Scientist: The target is the MIP18 family-like domain-containing protein, with this sequence: MVTKEEVLEALKAVSDPEIGYDVVNLGLVYDIQINGNRVYIKMTMTAPTCPVTPWILSEAQRVVEELPGVEACDIELVWDPPWNPKMMSDEAKQALNIDY

The starting binder is a nanobody, numbered sequentially along its chain: QVQLQESGGGLVQPGGSLRLSCAASGFTISGGVMSWVRQAPGEGREWVSYIRSFGDETYYADSVKGRFTIARDNVKNTLYLLMDSLKSDDTAVYYCARSIAIDGPEPGPLIYLVWGQGTQVTVSS

Predicted structure:
């Protein structure tokens, strides 16, 4: 049975190409639910008009579905709560020169 | 490499039935949200049905509820739309699509990632 930690680690391979950081460190992964070999993920984006959104979501589905023990990944795009830069990891904030 | 190919369309009389098929390659049909969308001549695209992978929940547009059934065969990697009690208003090109759900009441809007090429359904006496 796949774990939330394994799903999060896989999602680190998916980056926002305009920012240069992965979706996990950017704080875009809001929820992960696992039922046997099926995974559900709530994800958001840094802005609602981001033109690469379909690509990012498609890549997230792919990397999770490639995990051993995962037969299905269902990603839902969510906008509430709205993303803000404070949701980023400390590592990403430091790398991007963002004040705390 | 990622492709969807619909088949099973045709000419049918009102009250008739058809089964549409959508064969997937380059990904597994078991994942994500799979949907059917139709487009009548001179009109925009209208979603018809979708199925979610996490709970196998199905949703239908009000115009087809009770007449159409979406189903998925993970062994054959194929999505189906079983259409009964067809009406002239059902005449359209039918597309399958791989999709992403957007938060909100379901059924709700989707982001469409991959489209099939379409199959024509014509309901005429």
């Amino acid at each position: 049975m796949v774990t939330k930690e394994e799903v999060l680690e896989a999602l680190k391979a998916v980056s926002d190409p305009e920012i240069g950081y992965d979706v996990v460190n950017l704080g875009l992964v809001y929820d992960i639910q696992i039922n046997g070999n099926r995974v559900y993920i709530k994800m958001t984006m840094t802005a609602p008009t981001c033109p690469v959104t379909p690509w990012i979501l498609s890549e997230a589905q792919r990397v999770v579905e490639e995990l051993p023990g995962v037969e299905a990944c269902d990603i839902e795009l969510v906008w509430d709560p709205p993303w803000n830069p404070k949701m980023m990891s400390d590592e990403a904030k430091q790398a991007l020169n963002i004040d705390y | 490499q990622v492709q969807l190919q619909e088949s099973g369309g045709g000419l049918v009389q009102p009250g008739g039935s058809l089964r549409l098929s959508c064969a997937a390659s380059g990904f597994t049909i078991s994942g994500g949200v799979m949907s059917w969308v139709r487009q009548a001549p001179g009109e925009g695209r209208e979603w018809v049905s979708y199925i979610r992978s996490f709970g196998d929940e199905t949703y239908y547009a009000d115009s087809v509820k009770g007449r159409f059934t979406i189903a998925r065969d993970n062994v054959k990697n194929t999505l189906y739309l079983l259409m009964d009690s067809l009406k002239s208003d059902d005449t359209a090109v039918y597309y399958c699509a791989r999709s992403i759900a957007i938060d909100g009441p379901e059924p709700g809007p989707l982001i469409y990632l991959v489209w099939g090429q379409g199959t024509q359904v014509t309901v005429s006496s």

Colleague: All structures and outcomes here come from comparing computed predictions, and none is measured.

Scientist: Does I to V at position 100, in the binder's CDR3, weaken its hold on the target?

Colleague: No, the predicted hold is about the same, so the starting design remains the parent. The shorter valine still rests against target L57 and I75 and adds E76 and L77. A few CDR1 and CDR2 contacts disappear, perhaps offsetting that gain.

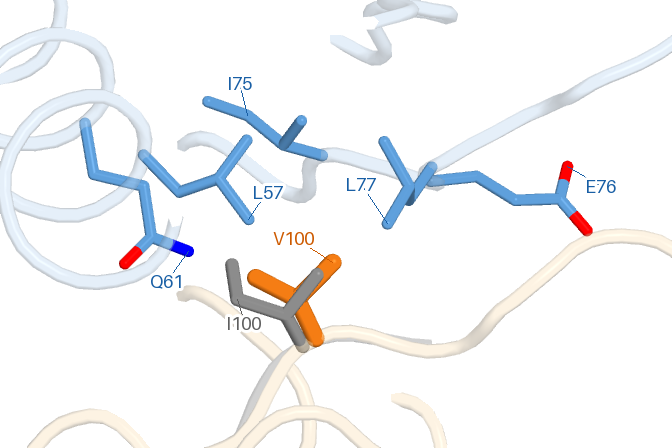
I to V at position 100 near target L57, I75 and L77, with the old side chain gray, the new one orange and target residues blue. Here and below, any dashes link polar atoms that lie close in one sampled model; some don't hold up in repeat predictions, and the text doesn't count them.

Scientist: With D to T at position 56, in CDR2, would binding suffer?

Colleague: Yes, predicted binding would suffer. Neutral threonine cannot replace the aspartate's salt bridge to target R38, and binder S30, G32 and S53 lose hydrogen bonds too. The charge pair may help seat these loops.

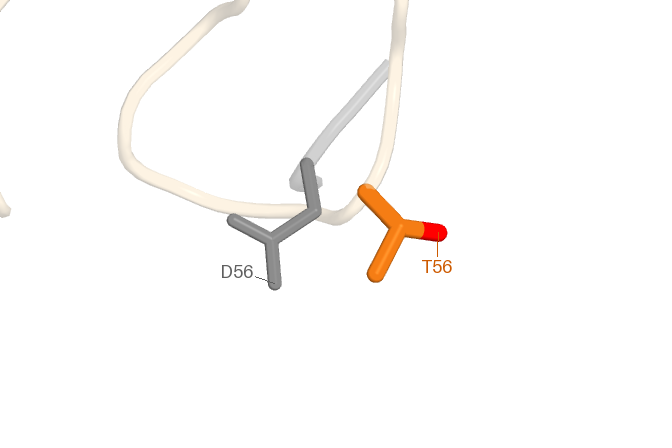
D to T at position 56, with the old binder laid onto the new pose.

Scientist: How would you describe the impact of I to D at position 100 with I to H at position 111, both in CDR3?

Colleague: Strongly negative in the prediction, with no reliable placement of the binder. The isoleucines cover target L57, I75 and P54. Polar replacements probably suit this greasy patch poorly, though neither edit can be blamed alone.

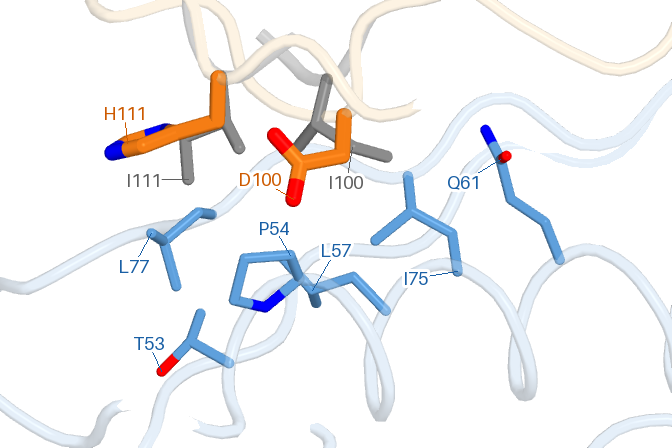
I to D at position 100 and I to H at position 111, laid onto the parent's pose near target P54, L57 and I75.

Scientist: Does S to D at position 30 in CDR1, with G to Q at position 104 in CDR3, loosen the hold?

Colleague: Yes, the modelled hold is reduced. Binder D30 trades a hydrogen bond to the target's E71 backbone for a salt bridge to R38, while binder Q104 finds no lasting partner. Backbone hydrogen bonds from binder G32 and S53 vanish, which may outweigh the new charge pair.

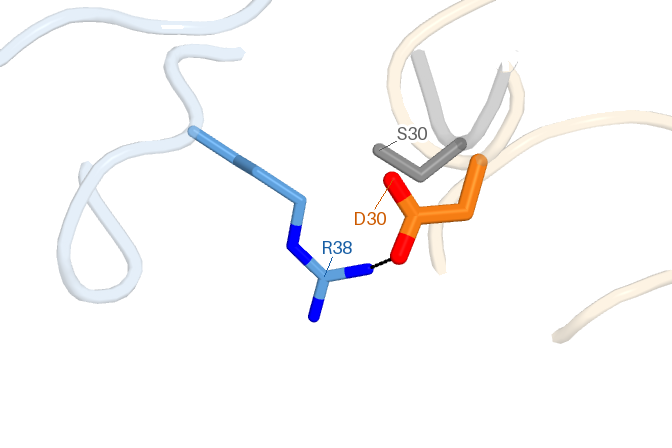
S to D at position 30 beside target R38, with the old binder laid onto the new pose.

Scientist: Would binding suffer from A to N at position 101 and L to V at position 113, in CDR3?

Colleague: Yes, predicted binding would suffer badly, and the pose becomes uncertain. In the parent, A101 pairs backbone to backbone with target L77, and L113 leans on target P54 and S58. Valine may fall short of that helix, or asparagine may disturb the pairing.

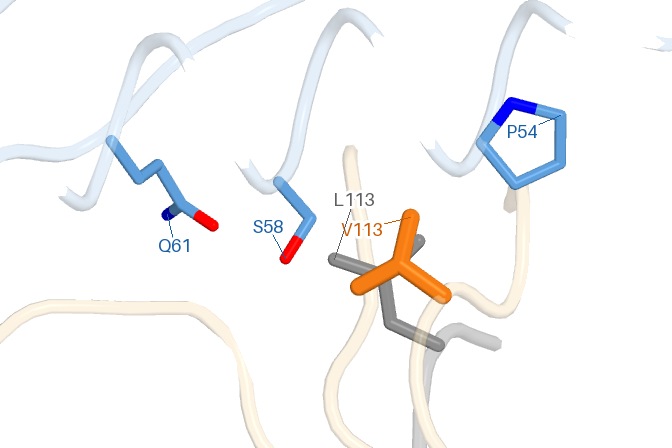
L to V at position 113 near target P54, S58 and Q61.

Scientist: What is the impact of V to N at position 33 in CDR1, with G to E at position 55 in CDR2?

Colleague: Negative, by the prediction. Binder N33 hydrogen-bonds to target D74, which valine only grazes, while binder E55 merely brushes target R38. The backbone pairing with target C73 shifts from binder G32 to G31, and S30 and S53 lose hydrogen bonds, suggesting a less favorable seating.

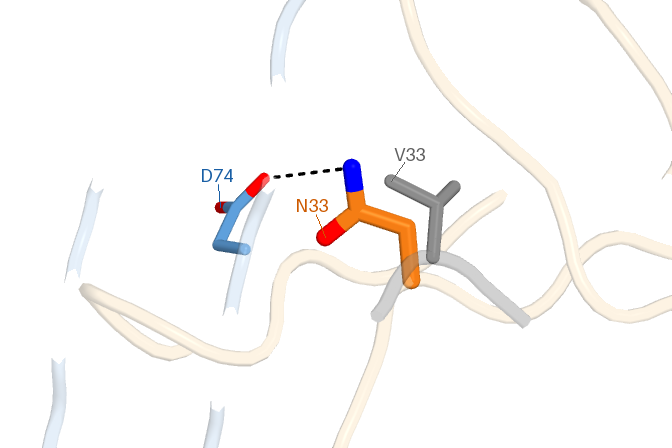
V to N at position 33 beside target D74.

Scientist: Does V to R at position 33, by itself, reduce the hold?

Colleague: Yes, the predicted hold drops sharply, and no dependable pose emerges. Target D74 offers an opposite charge nearby, but this position may prefer a compact, nonpolar side chain, which would also fit the asparagine variant.

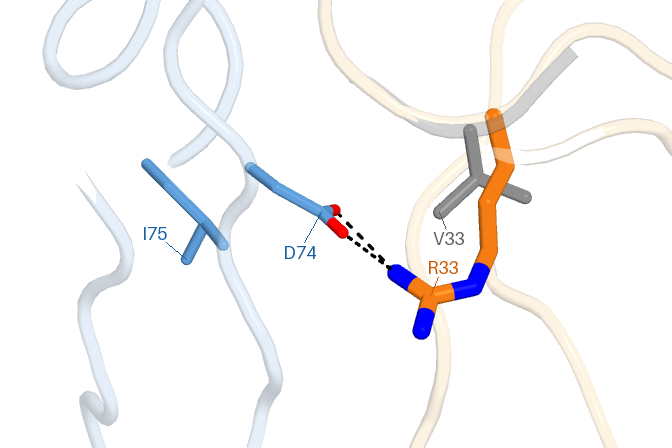
V to R at position 33 near target D74 and I75.

Scientist: If CDR3 takes I to L at position 102 and L to Y at position 113, would binding suffer?

Colleague: Yes, computed binding would suffer greatly, leaving the placement unresolved. Binder I102 only skims target E76, L77 and W79, whereas binder L113 sits against the target helix. Tyrosine may be too bulky there, although the edits cannot be separated.

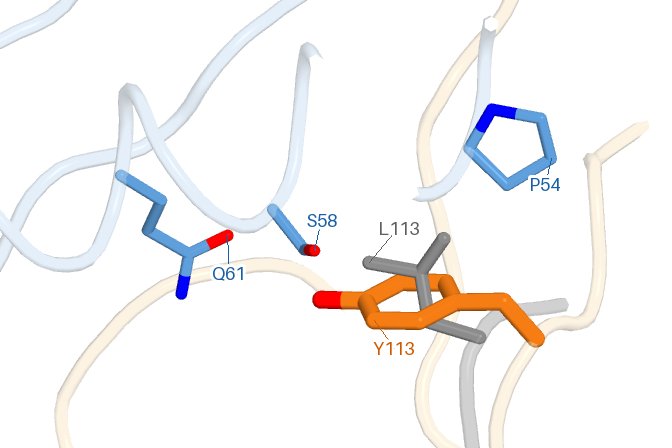
L to Y at position 113 near target P54, S58 and Q61.

Scientist: How would you describe the impact of I to G at position 111 with L to V at position 113?

Colleague: Very negative, as modelled, with no trustworthy pose. Both parent residues press against target P54. Removing one side chain and shortening the other probably strips away much of the hydrophobic cover on that proline.

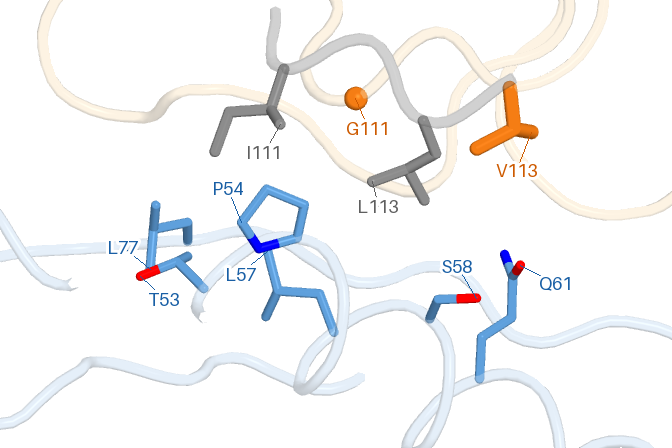
I to G at position 111 and L to V at position 113 near target P54, L57 and S58.

Scientist: Does R to K at position 52 in CDR2, with R to N at position 98 in CDR3, weaken the hold?

Colleague: Yes, the expected hold is far weaker, and the binder's position is unclear. Parent R52 forms salt bridges with target D74 and E76, while parent R98 pairs with target E65 and hydrogen-bonds to Q61. Lysine keeps the charge but lacks arginine's forked tip, and asparagine loses both charge and reach. Either could matter.

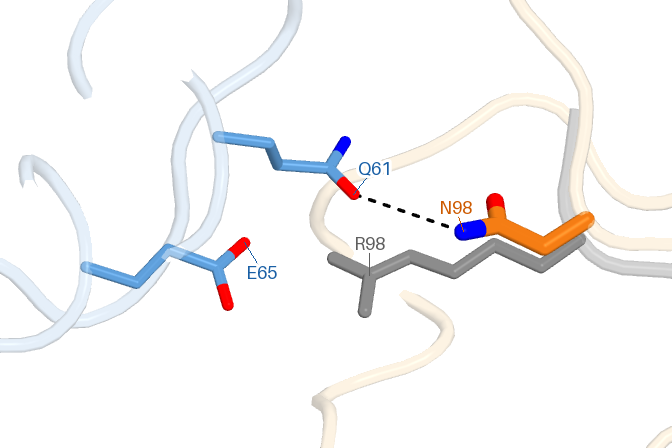
R to N at position 98 near target Q61 and E65.

Scientist: With F to N at position 54 in CDR2 and I to V at position 111, would binding suffer?

Colleague: No, predicted binding would actually improve, and this variant becomes the parent. Binder N54 gives up phenylalanine's broad packing around target R38 and Y40, and binder V111 touches target L57 as well as P54. Binder T28 and S30 gain hydrogen bonds to target E71 and R38, respectively, while binder G32 releases target C73 and binder R52 releases target D74. These mixed changes do not clearly explain the gain.

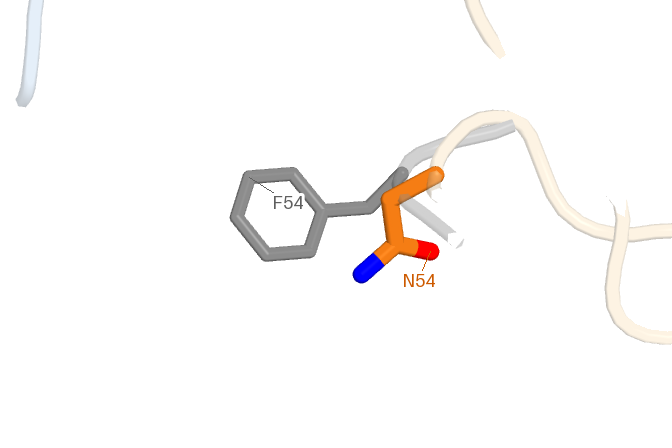
F to N at position 54, with the old binder laid onto the new pose.

Scientist: What is the impact of G to Y at position 32, in CDR1?

Colleague: Positive in the prediction, so the edit is carried forward. Glycine hardly reaches the target, but tyrosine lies against target Q61, A72 and C73, hydrogen-bonding to E65 and the C73 backbone. Filling that space with a polar-tipped ring apparently outweighs binder T28's lost hydrogen bond and R98's lost packing.

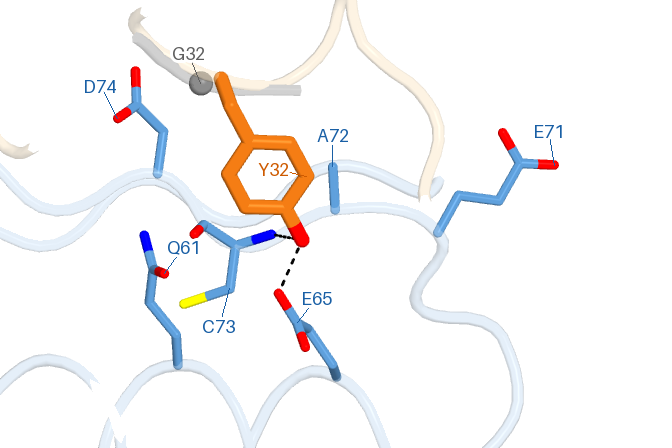
G to Y at position 32 near target Q61, E65, A72 and C73.

Scientist: Does Y to N at position 32 reduce the hold?

Colleague: Yes, the modelled hold is greatly reduced. Asparagine offers just a hydrogen bond to target Q61, and binder R52 loses its salt bridge to target E76. Polarity alone seems insufficient without tyrosine's size and reach.

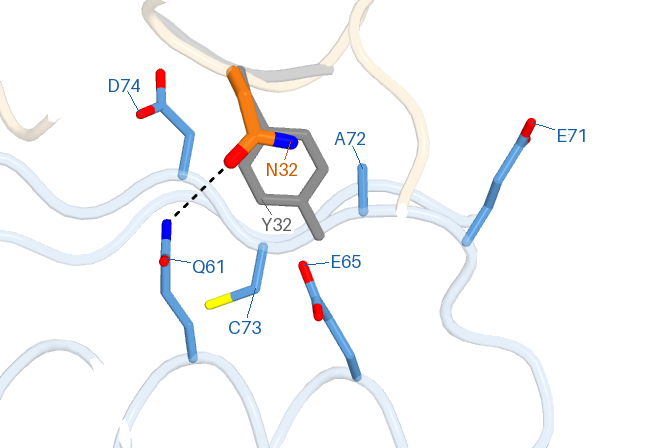
Y to N at position 32 near target Q61, E65, A72 and C73.

Scientist: Would binding suffer from Y to F at position 32 with V to L at position 111?

Colleague: Yes, predicted binding would suffer severely, with no convincing pose. Phenylalanine keeps the ring but has no hydroxyl to offer target E65, and leucine may fit target P54 and L57 less well than valine. This variant cannot tell those explanations apart.

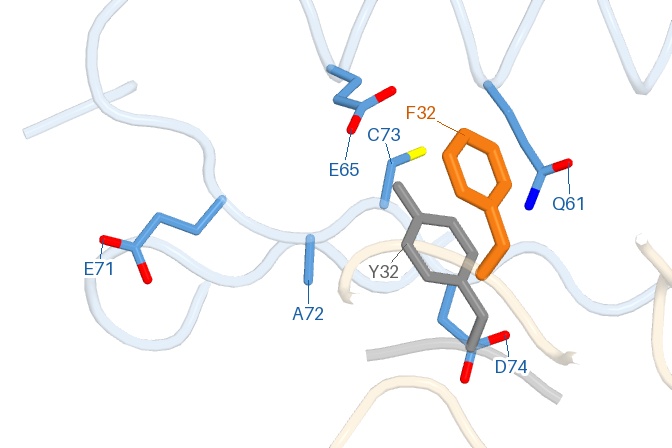
Y to F at position 32 near target Q61, E65, A72 and C73.

Scientist: How would you describe the impact of T to I at position 28 in CDR1, with D to E at position 103 in CDR3?

Colleague: Positive, as computed, making this the new parent. Threonine only grazes target R38, whereas isoleucine rests against target E71. Binder E103 keeps the backbone pairing with target L77 and the packing on V78, but avoids aspartate's close approach to negatively charged target E76. Added packing, eased repulsion or both may help.

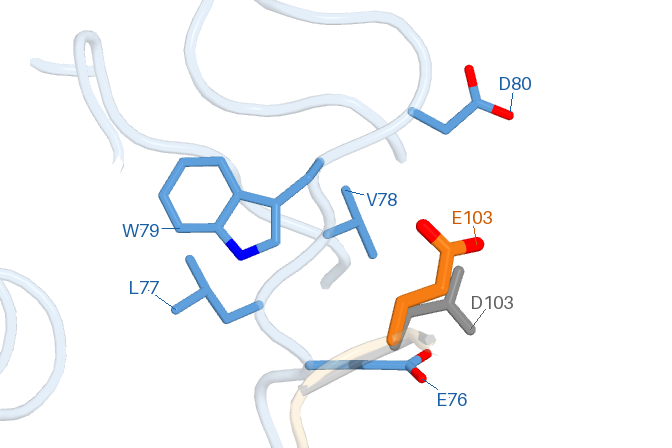
D to E at position 103 near target E76, L77 and V78.

Scientist: Does S to N at position 30, with N to D at position 54, loosen the hold?

Colleague: No, the predicted hold is essentially unaffected, and the parent stays. Binder N30 still hydrogen-bonds to target R38, though no longer through its backbone. Position 54 scarcely meets target Y40 either way, so its new charge probably matters little.

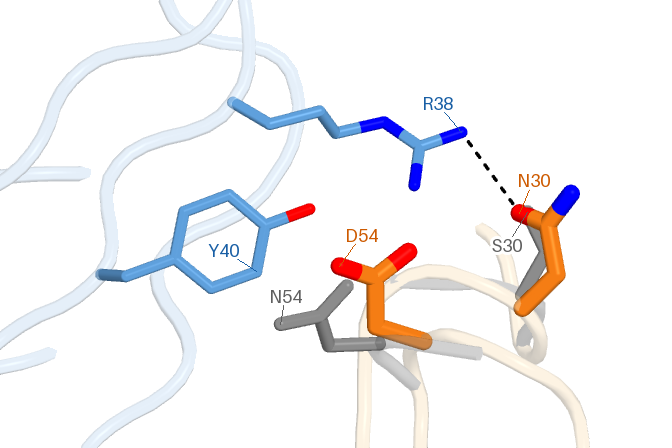
S to N at position 30 and N to D at position 54 near target R38 and Y40.

Scientist: With I to W at position 100 and L to S at position 113, would binding suffer?

Colleague: Yes, modelled binding would suffer heavily, and the binder cannot be placed reliably. Tryptophan may crowd isoleucine's site against target L57, I75 and E76, while small, polar serine probably forfeits leucine's packing on target P54, L57 and S58.

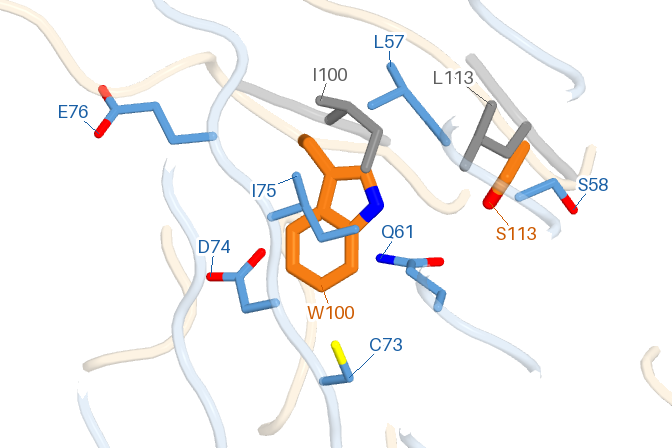
I to W at position 100 and L to S at position 113, laid onto the parent's pose near target L57, S58 and I75.

Scientist: Which design is best overall?

Colleague: The one combining T to I at position 28, G to Y at position 32, F to N at position 54, D to E at position 103 and I to V at position 111. It is predicted to bind far better than the start, with a confidently modelled interface. Its sequence is: QVQLQESGGGLVQPGGSLRLSCAASGFIISGYVMSWVRQAPGEGREWVSYIRSNGDETYYADSVKGRFTIARDNVKNTLYLLMDSLKSDDTAVYYCARSIAIEGPEPGPLVYLVWGQGTQVTVSS

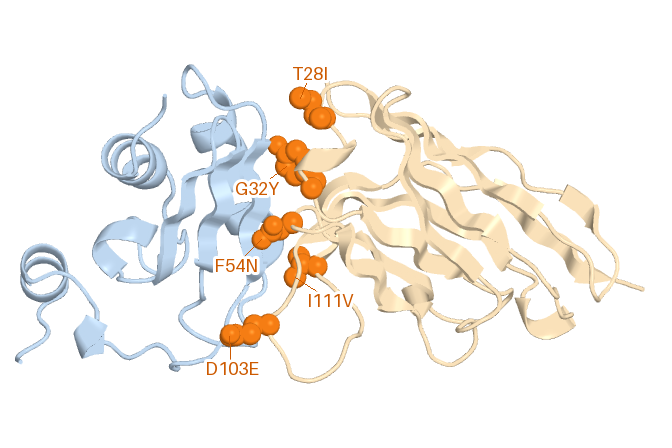
The final complex, with the target pale blue, the binder pale orange and side chains that differ from the start as orange spheres.

Scientist: What does this target want from a binder?

Colleague: The predictions favor tyrosine at binder position 32, reaching target Q61, E65 and C73, the only gain traced to a single edit. They also favor medium-sized aliphatic side chains over target P54, L57 and I75: isoleucine or valine at binder position 100, valine at 111 and leucine at 113. Alongside, binder A101 and E103 pair with the target's L77 backbone.

Around that core, the favored design keeps R52 and R98 facing target E76 and E65, S30 and S53 hydrogen-bonding to target R38 and D74, and I28 against target E71. It needs no aromatic ring at position 54.

The predictions argue against asparagine at binder position 32, arginine at 33 and, at least in the starting design, threonine at 56. Variants putting polar, tiny or bulky residues on the hydrophobic patch also fare poorly, as does every variant replacing binder L113, though that evidence comes from paired edits.